# Side-chain swaps in a minibinder against a Burkholderia CdiI domain protein

Target, a CdiI immunity protein domain-containing protein from Burkholderia (possibly one domain of it): MSVVPTVSPDTNDYYDALHFSNLLWDETTAYDWTKYSDAIYRFTPEAFCYFLPGIMRVSIQDNQVALTVIESLMGSLDRSPVVEYWDDYFLQRWPKLTDVECDAVIEWLLWLNEHPLSPFSEDTILRACETLELVKKHRTE

Starting design, a 64-residue minibinder: RRRSHLTRRERAEERNERLRAGFDRIEAVAAEDGITDPFAIFLALFDLLATGDADDAIRRLRAR

Computed backbone of the complex, before any changes:
Amino acid sequence: MSVVPTVSPDTNDYYDALHFSNLLWDETTAYDWTKYSDAIYRFTPEAFCYFLPGIMRVSIQDNQVALTVIESLMGSLDRSPVVEYWDDYFLQRWPKLTDVECDAVIEWLLWLNEHPLSPFSEDTILRACETLELVKKHRTE
Amino acid sequence: RRRSHLTRRERAEERNERLRAGFDRIEAVAAEDGITDPFAIFLALFDLLATGDADDAIRRLRAR
């Protein structure tokens, strides 16, 4: 499984992503996501979708809802409801999830909203959920 | 002392502990059955959370 782009490996983000190349999604830990926090920006679209549930798993298993990687996911989902403004990075990744997979992420977001240590407002969570509903409605592929 | 006197925070913590324990059960079943799809495992987890019925969540996982 490739977790990094096929282009030049000259950035720190690339080397962070290489750490995950020998890990299964359920072998990742809060330490991995904290130490290699930039990896997510260099994952291939396929690796992004593969490791996304790893992030969700760690949030639940380690009771860690304020990880930097989770903030990155929330930021990615905080975008204009005008689908024509969505950038290529987003369009290559989130629409690869099936409708059922989008629903799993929505359930995770609702769980996050109920978590007493969550740093995210209800409005932030609801906007993220709305983005995923739009992905389901306006799927490009 | 009755557990119905737990605070909202304490009830959420107990729920999350049950969720983590349920997750361990679901992962064990997935490993036994050769189920590798991460999102199928996650949907079973959230089925368990919604119903409290681990047997039903496992049955649904096996049917997917």
């Amino acid at each position: 499984m490739s977790v990094v782009p096929t282009v030049s490996p000259d950035t720190n983000d690339y080397y962070d992503a290489l750490h995950f190349s020998n890990l299964l999604w359920d072998e990742t830990t809060a330490y991995d996501w904290t130490k290699y926090s930039d990896a997510i920006y260099r994952f291939t679209p396929e690796a992004f979708c593969y490791f996304l549930p790893g992030i969700m798993r760690v949030s639940i298993q380690d009771n860690q809802v304020a990880l930097t990687v989770i903030e990155s996911l929330m930021g990615s989902l905080d975008r204009s409801p005008v689908v024509e403004y969505w950038d290529d990075y987003f369009l290559q990744r989130w629409p690869k999830l099936t409708d059922v997979e989008c629903d799993a992420v929505i359930e995770w977001l609702l769980w996050l909203n109920e978590h007493p240590l969550s740093p995210f407002s209800e409005d932030t969570i609801l906007r993220a959920c709305e983005t995923l509903e739009l992905v389901k409605k306006h799927r490009t592929e | 002392r009755r557990r119905s006197h737990l605070t909202r925070r304490e009830r959420a913590e107990e729920r999350n502990e049950r969720l983590r324990a349920g997750f361990d059960r679901i992962e064990a079943v997935a490993a036994e059955d050769g189920i590798t799809d991460p999102f199928a495992i996650f949907l079973a987890l959230f089925d368990l959370l919604a119903t409290g019925d681990a047997d039903d969540a496992i049955r649904r996982l096996r049917a997917r």

The site was largely helical. It combined a nonpolar surface, including target Trp25, Pro53, Met56 and Ile60, with charged and polar residues such as Arg57, Gln61, Glu101 and Glu114. In the starting design, binder helix 2 supplied mainly hydrophobic packing, while helix 1 mixed packing with hydrogen bonds and salt bridges.

All structures and effects on binding were computed, and are plausible estimates rather than measurements. Each variant carried one swap and was compared with the current lead, initially the starting design.

## The nonpolar face of helix 2

The F39L variant was predicted to bind far more weakly than the starting design. Binder Phe39 had rested against target Leu52, Pro53, Leu97 and Glu101. With leucine the complex could not be modelled reliably, so its contacts were unknown. The shorter side chain may have lacked the reach to engage this patch.

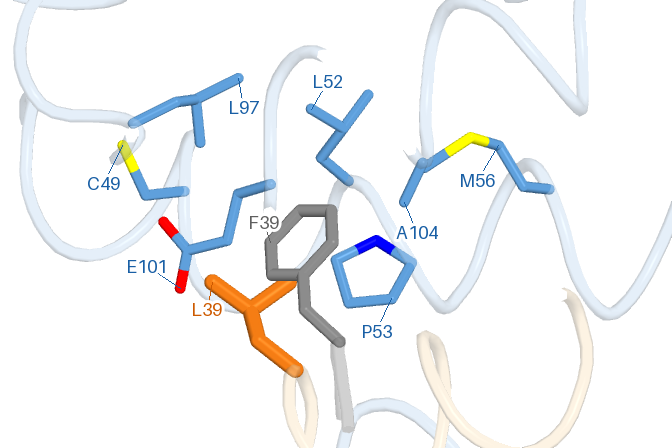
F39L, with the old side chain in gray, the new one in orange, and target residues including Leu52, Pro53, Leu97 and Glu101 in blue. These views use one predicted model apiece and draw its polar contacts as dashes; the text counts only contacts that most of the models share.

In the L45I variant, predicted recognition of the target was better, and it became the current lead. Binder Leu45 had only grazed target Ile60, and isoleucine held no persistent contact. Elsewhere, binder Phe39 gained packing against target Met56 and Val105, while binder Ile41 left target Trp25. The benefit may therefore have been indirect, through the seating of the helix.

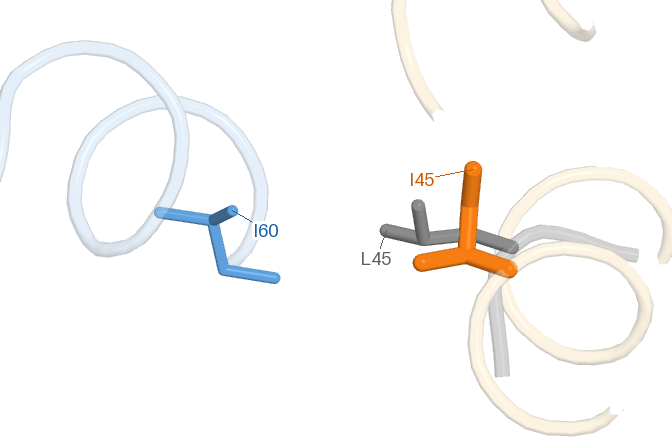
L45I beside target Ile60.

Taken on its own, F42W appeared to strongly disfavor modelled binding. Binder Phe42 had lain against target Pro53, Met56, Arg57 and Ile60; tryptophan gave up Pro53 and reached Ala104 and Trp108. Packing was also lost between binder Asn16 and target Trp111, and between binder Phe39 and target Met56. The larger ring may have made room for itself at the expense of other contacts.

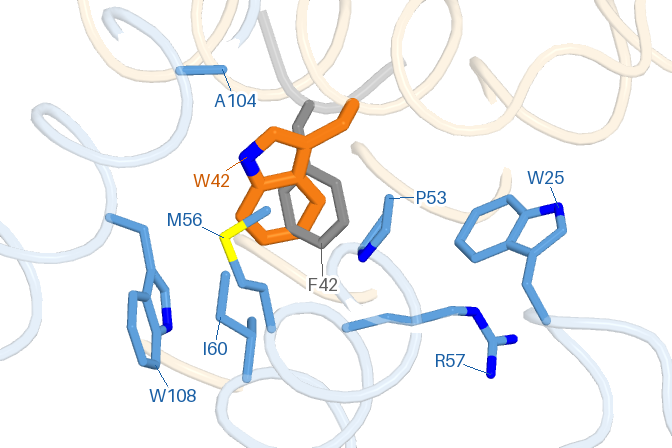
F42W with target Pro53, Met56, Arg57, Ile60, Ala104 and Trp108.

P38W gave a binder expected to bind much more weakly than the current lead. Tryptophan kept the proline's contacts with target Trp25 and Pro53 and added Met56 and Glu101, so lost packing did not explain the result. Proline often suits the start of a helix, and its compact, rigid ring may have mattered more than extra surface.

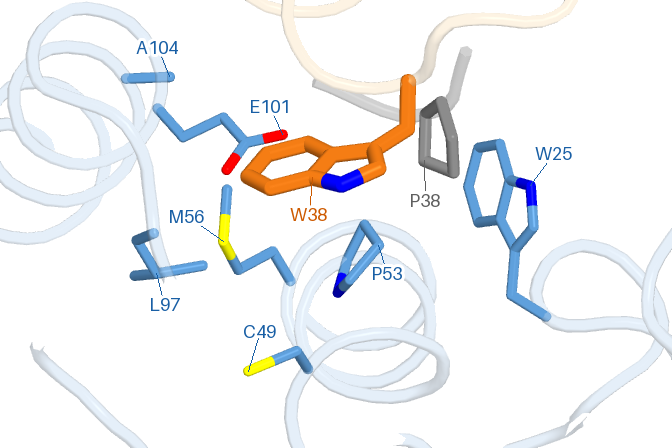
P38W with target Trp25, Pro53, Met56 and Glu101.

In the L43F variant, computed recognition was far poorer. Binder Leu43 had touched target Val100, and phenylalanine touched both Val100 and Ala104, while binder Ile41 regained target Trp25. These contacts offered no clear cause, although a rigid ring may have fitted poorly against this target helix.

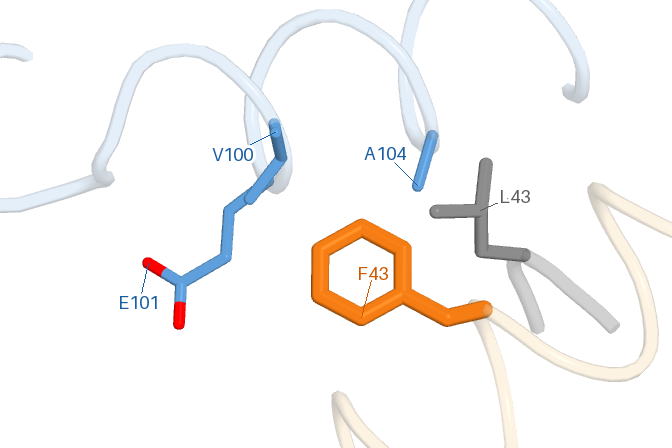
L43F near target Val100, Glu101 and Ala104.

By itself, F42M was predicted to favor binding, and it joined L45I in the current lead. Methionine retained target Pro53, Met56 and Arg57 and exchanged Ile60 for Trp25. Among other changes, binder Pro38 gained target Tyr50 and binder Arg20 bonded to the backbone of target Gln61, although binder Asn16 lost target Trp111. Together with F42W, this suggested that a slim, flexible side chain suited position 42 better than a bulky ring.

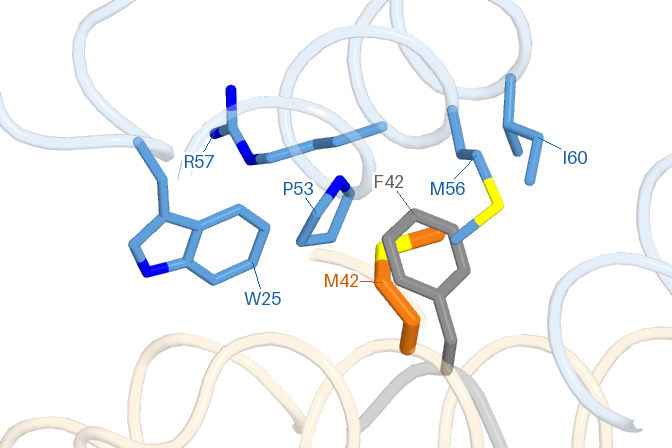
F42M with target Trp25, Pro53, Met56, Arg57 and Ile60.

## Helix 1 around target Gln61

The R20H variant was computed to bind more weakly than the current lead. The hydrogen bond from binder Arg20 to the backbone of target Gln61 disappeared, and histidine only brushed target Ile60 and Gln61. Histidine was probably too short to place a donor where arginine had.

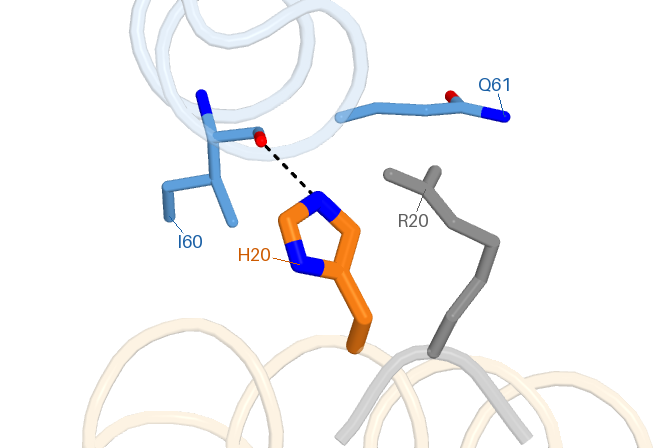
R20H beside target Ile60 and Gln61.

With N16G, predicted recognition of the target was much poorer. In the current lead, binder Asn16 formed a hydrogen bond to target Asn63, whereas glycine had no lasting contact. The bond from binder Arg20 to target Gln61 was lost as well. Besides removing a polar group, glycine may have loosened helix 1, since its flexibility tends to destabilize helices.

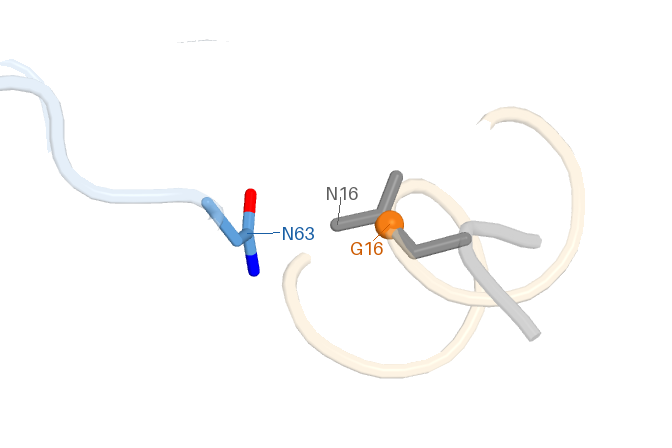
N16G beside target Asn63.

Taken alone, F23H appeared to reduce predicted affinity. Binder Phe23 had packed against target Ile60 and Gln61. Histidine stayed on Gln61 and formed a hydrogen bond to it, but lost Ile60. The new bond apparently did not repay the loss of nonpolar surface.

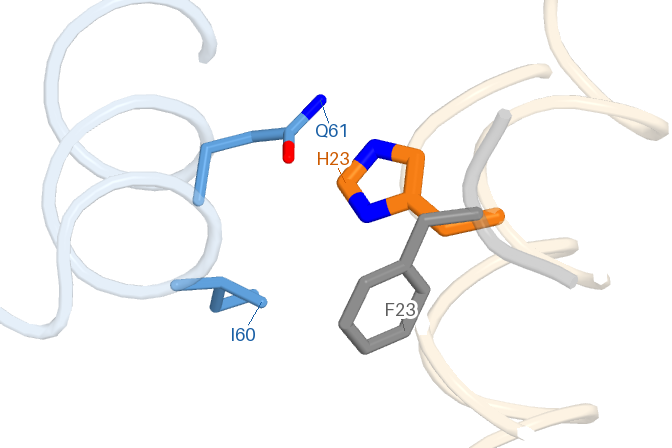
F23H with target Ile60 and Gln61.

## Helix 2 from target Glu101 to Trp111

The F39R variant was predicted to bind more strongly than the current lead, and the swap was carried forward. Binder Phe39 had contacted target Leu52, Pro53, Met56, Leu97, Glu101 and Ala104; arginine concentrated on Glu101, lying against it and forming a salt bridge. The binder shifted on the target, its Asp37 no longer sat close to the like-charged target Glu101, and its Asn16 again bonded to target Trp111. Charge pairing, which leucine could not offer at this position, plausibly outweighed the lost packing.

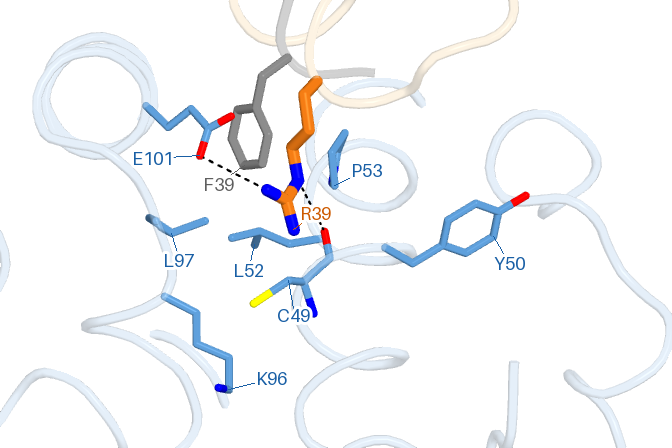
F39R with target Leu52, Pro53, Lys96, Leu97 and Glu101.

In the I45Q variant, modelled recognition was about the same, and the current lead kept isoleucine. Binder Ile45 had only glancing contact with target Met56, Arg57 and Ile60, and glutamine had similarly faint contact with target Trp25. Tolerance of a polar side chain fitted the idea that position 45 contributed little through direct packing.

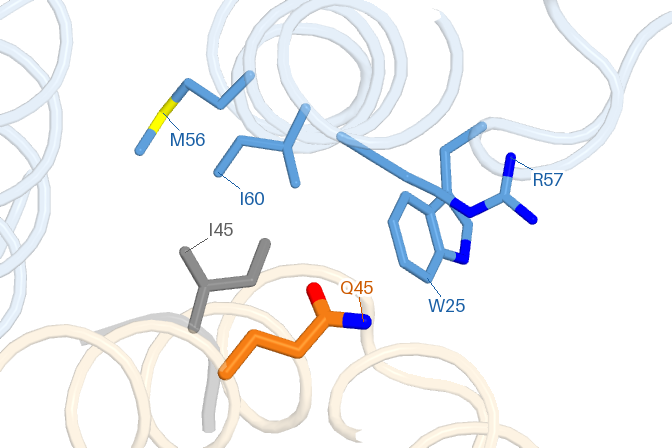
I45Q near target Trp25, Met56, Arg57 and Ile60.

On its own, L49F was computed to weaken binding greatly. Leucine and phenylalanine both met target Ile60, Glu107, Trp108 and Trp111, and the only contact lost was between binder Phe46 and target Val100. That hardly accounted for so large an effect, but the ring may have been too bulky for a space that leucine already filled.

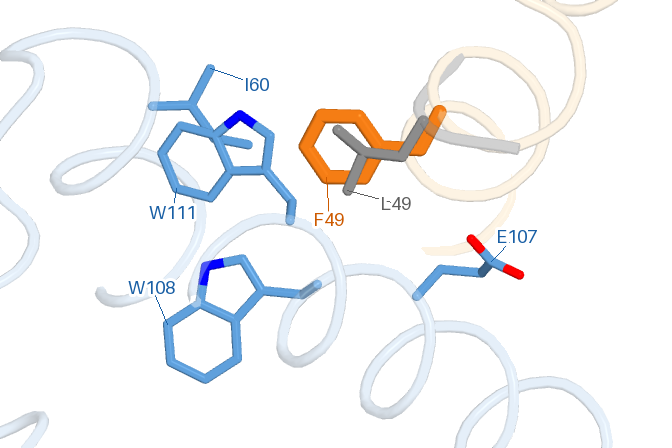
L49F with target Ile60, Glu107, Trp108 and Trp111.

F46G gave a binder expected to bind more strongly, which became the current lead. Binder Phe46 had covered target Val100, Asp103, Ala104 and Glu107, whereas glycine scarcely reached Ala104 and Glu107. The contacts alone did not explain the gain. Removing a large ring beside two acidic residues may have eased crowding or left their charges better hydrated.

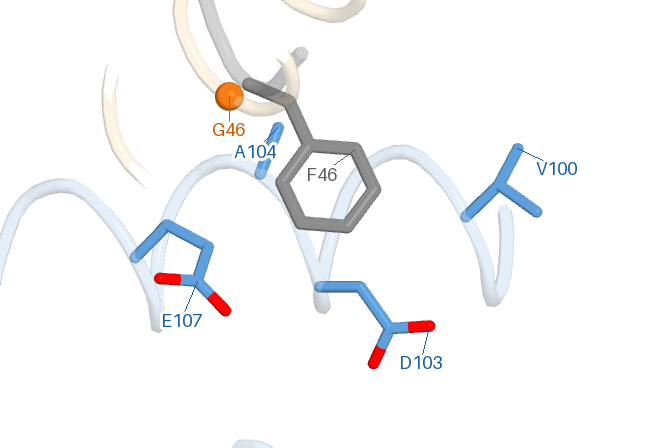
F46G with target Val100, Asp103, Ala104 and Glu107.

## Helix 1 along target Glu114, Gln61 and Arg57

In the R15S variant, predicted recognition was intact, and the current lead was unchanged. Serine lost the salt bridge from binder Arg15 to target Glu114 and found no stable partner, while binder Leu19 gained packing against target Ile60 and Trp111. Either that packing compensated, or the salt bridge was worth little.

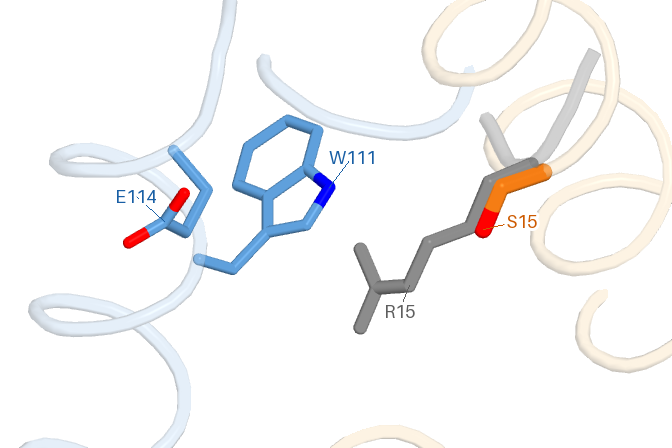
R15S near target Trp111 and Glu114.

Taken on its own, D24L appeared neutral for modelled binding and was not retained. Binder Asp24 had formed a hydrogen bond to target Gln61, whereas leucine made no consistent contact, and binder Phe23 also left that glutamine. The bond probably added little, as is common where water can take a partner's place.

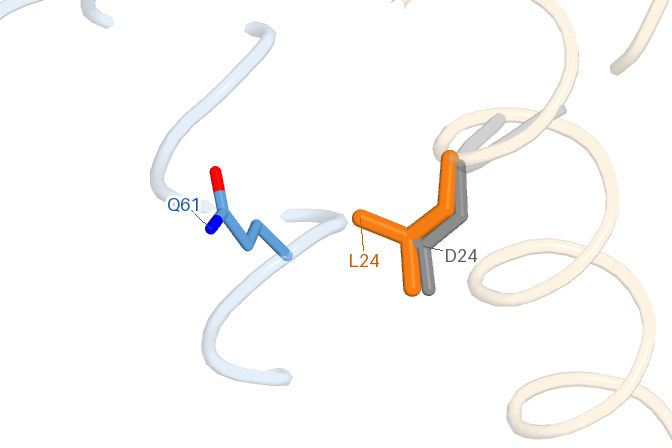
D24L beside target Gln61.

The F23I variant was predicted to bind about as strongly as the current lead, which kept phenylalanine. Binder Phe23 had rested on target Arg57 and Gln61, and isoleucine rested on Ile60 and Gln61. Set beside F23H, this suggested that nonpolar character mattered more here than an aromatic ring.

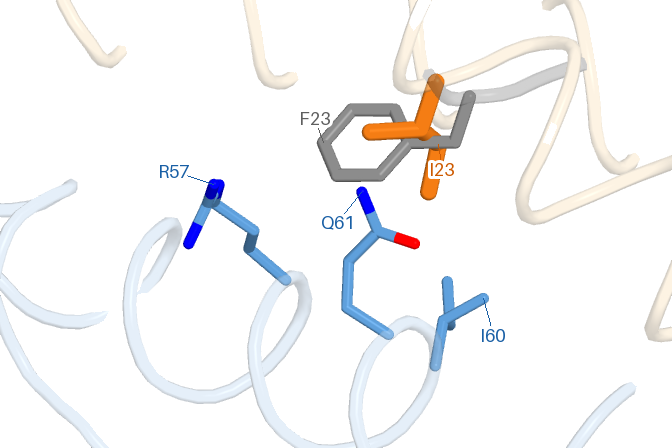
F23I with target Arg57, Ile60 and Gln61.

With E27M, computed recognition was essentially unchanged, and the swap was not carried forward. Binder Glu27 had packed against target Arg57 and formed a salt bridge with it; methionine lay against target Trp25 instead. A charged contact may have been traded for a nonpolar one of similar value.

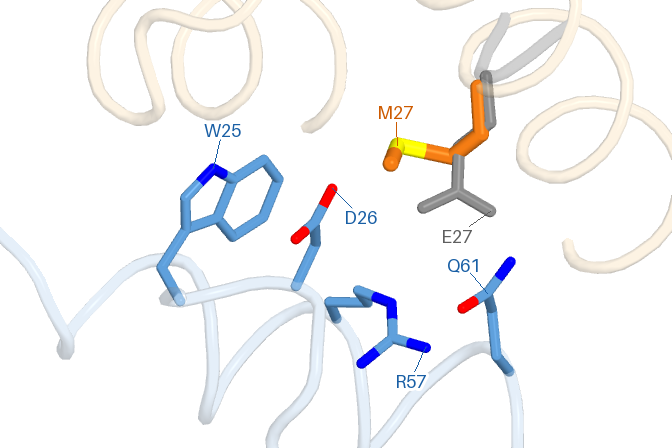
E27M with target Trp25, Asp26, Arg57 and Gln61.

## The interface as a whole

The best design combined L45I, F42M, F39R and F46G, and was predicted to bind far better than the starting design.

Final sequence: RRRSHLTRRERAEERNERLRAGFDRIEAVAAEDGITDPRAIMLAIGDLLATGDADDAIRRLRAR

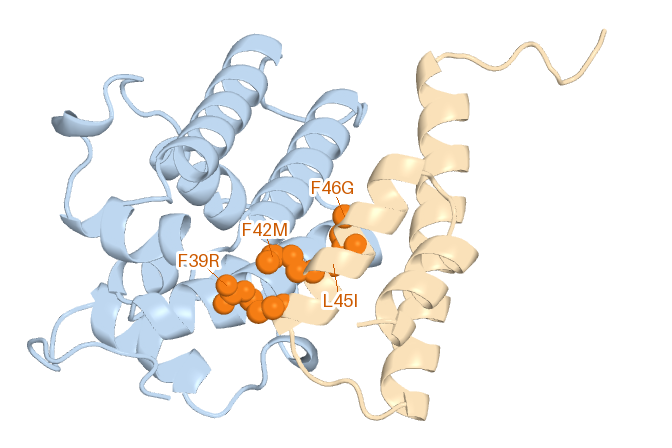
The final complex, with the target in pale blue, the binder in pale orange, and side chains that differ from the start as orange spheres.

On binder helix 2, the predictions favored modestly sized nonpolar side chains: Pro38 against target Trp25, Tyr50 and Pro53; Met42 against target Pro53 and Met56; Leu43 against target Val100; and Leu49 against target Ile60, Trp108 and Trp111. They also favored Arg39, which in the final model paired with target Glu101 and bonded to the backbone of target Lys96. Glycine was preferred to phenylalanine at binder position 46, and isoleucine to leucine at 45, where glutamine was also tolerated.

On helix 1, they favored Asn16 as a hydrogen-bonding partner for target Trp111 or Asn63, the long Arg20 beside target Gln61, and a nonpolar residue at position 23. The polar contacts of binder positions 15, 24 and 27 were individually replaceable. The changes to avoid were larger aromatic side chains at binder positions 38, 42, 43 and 49, even where they added contacts, along with leucine at 39, glycine at 16 and histidine at 20 or 23.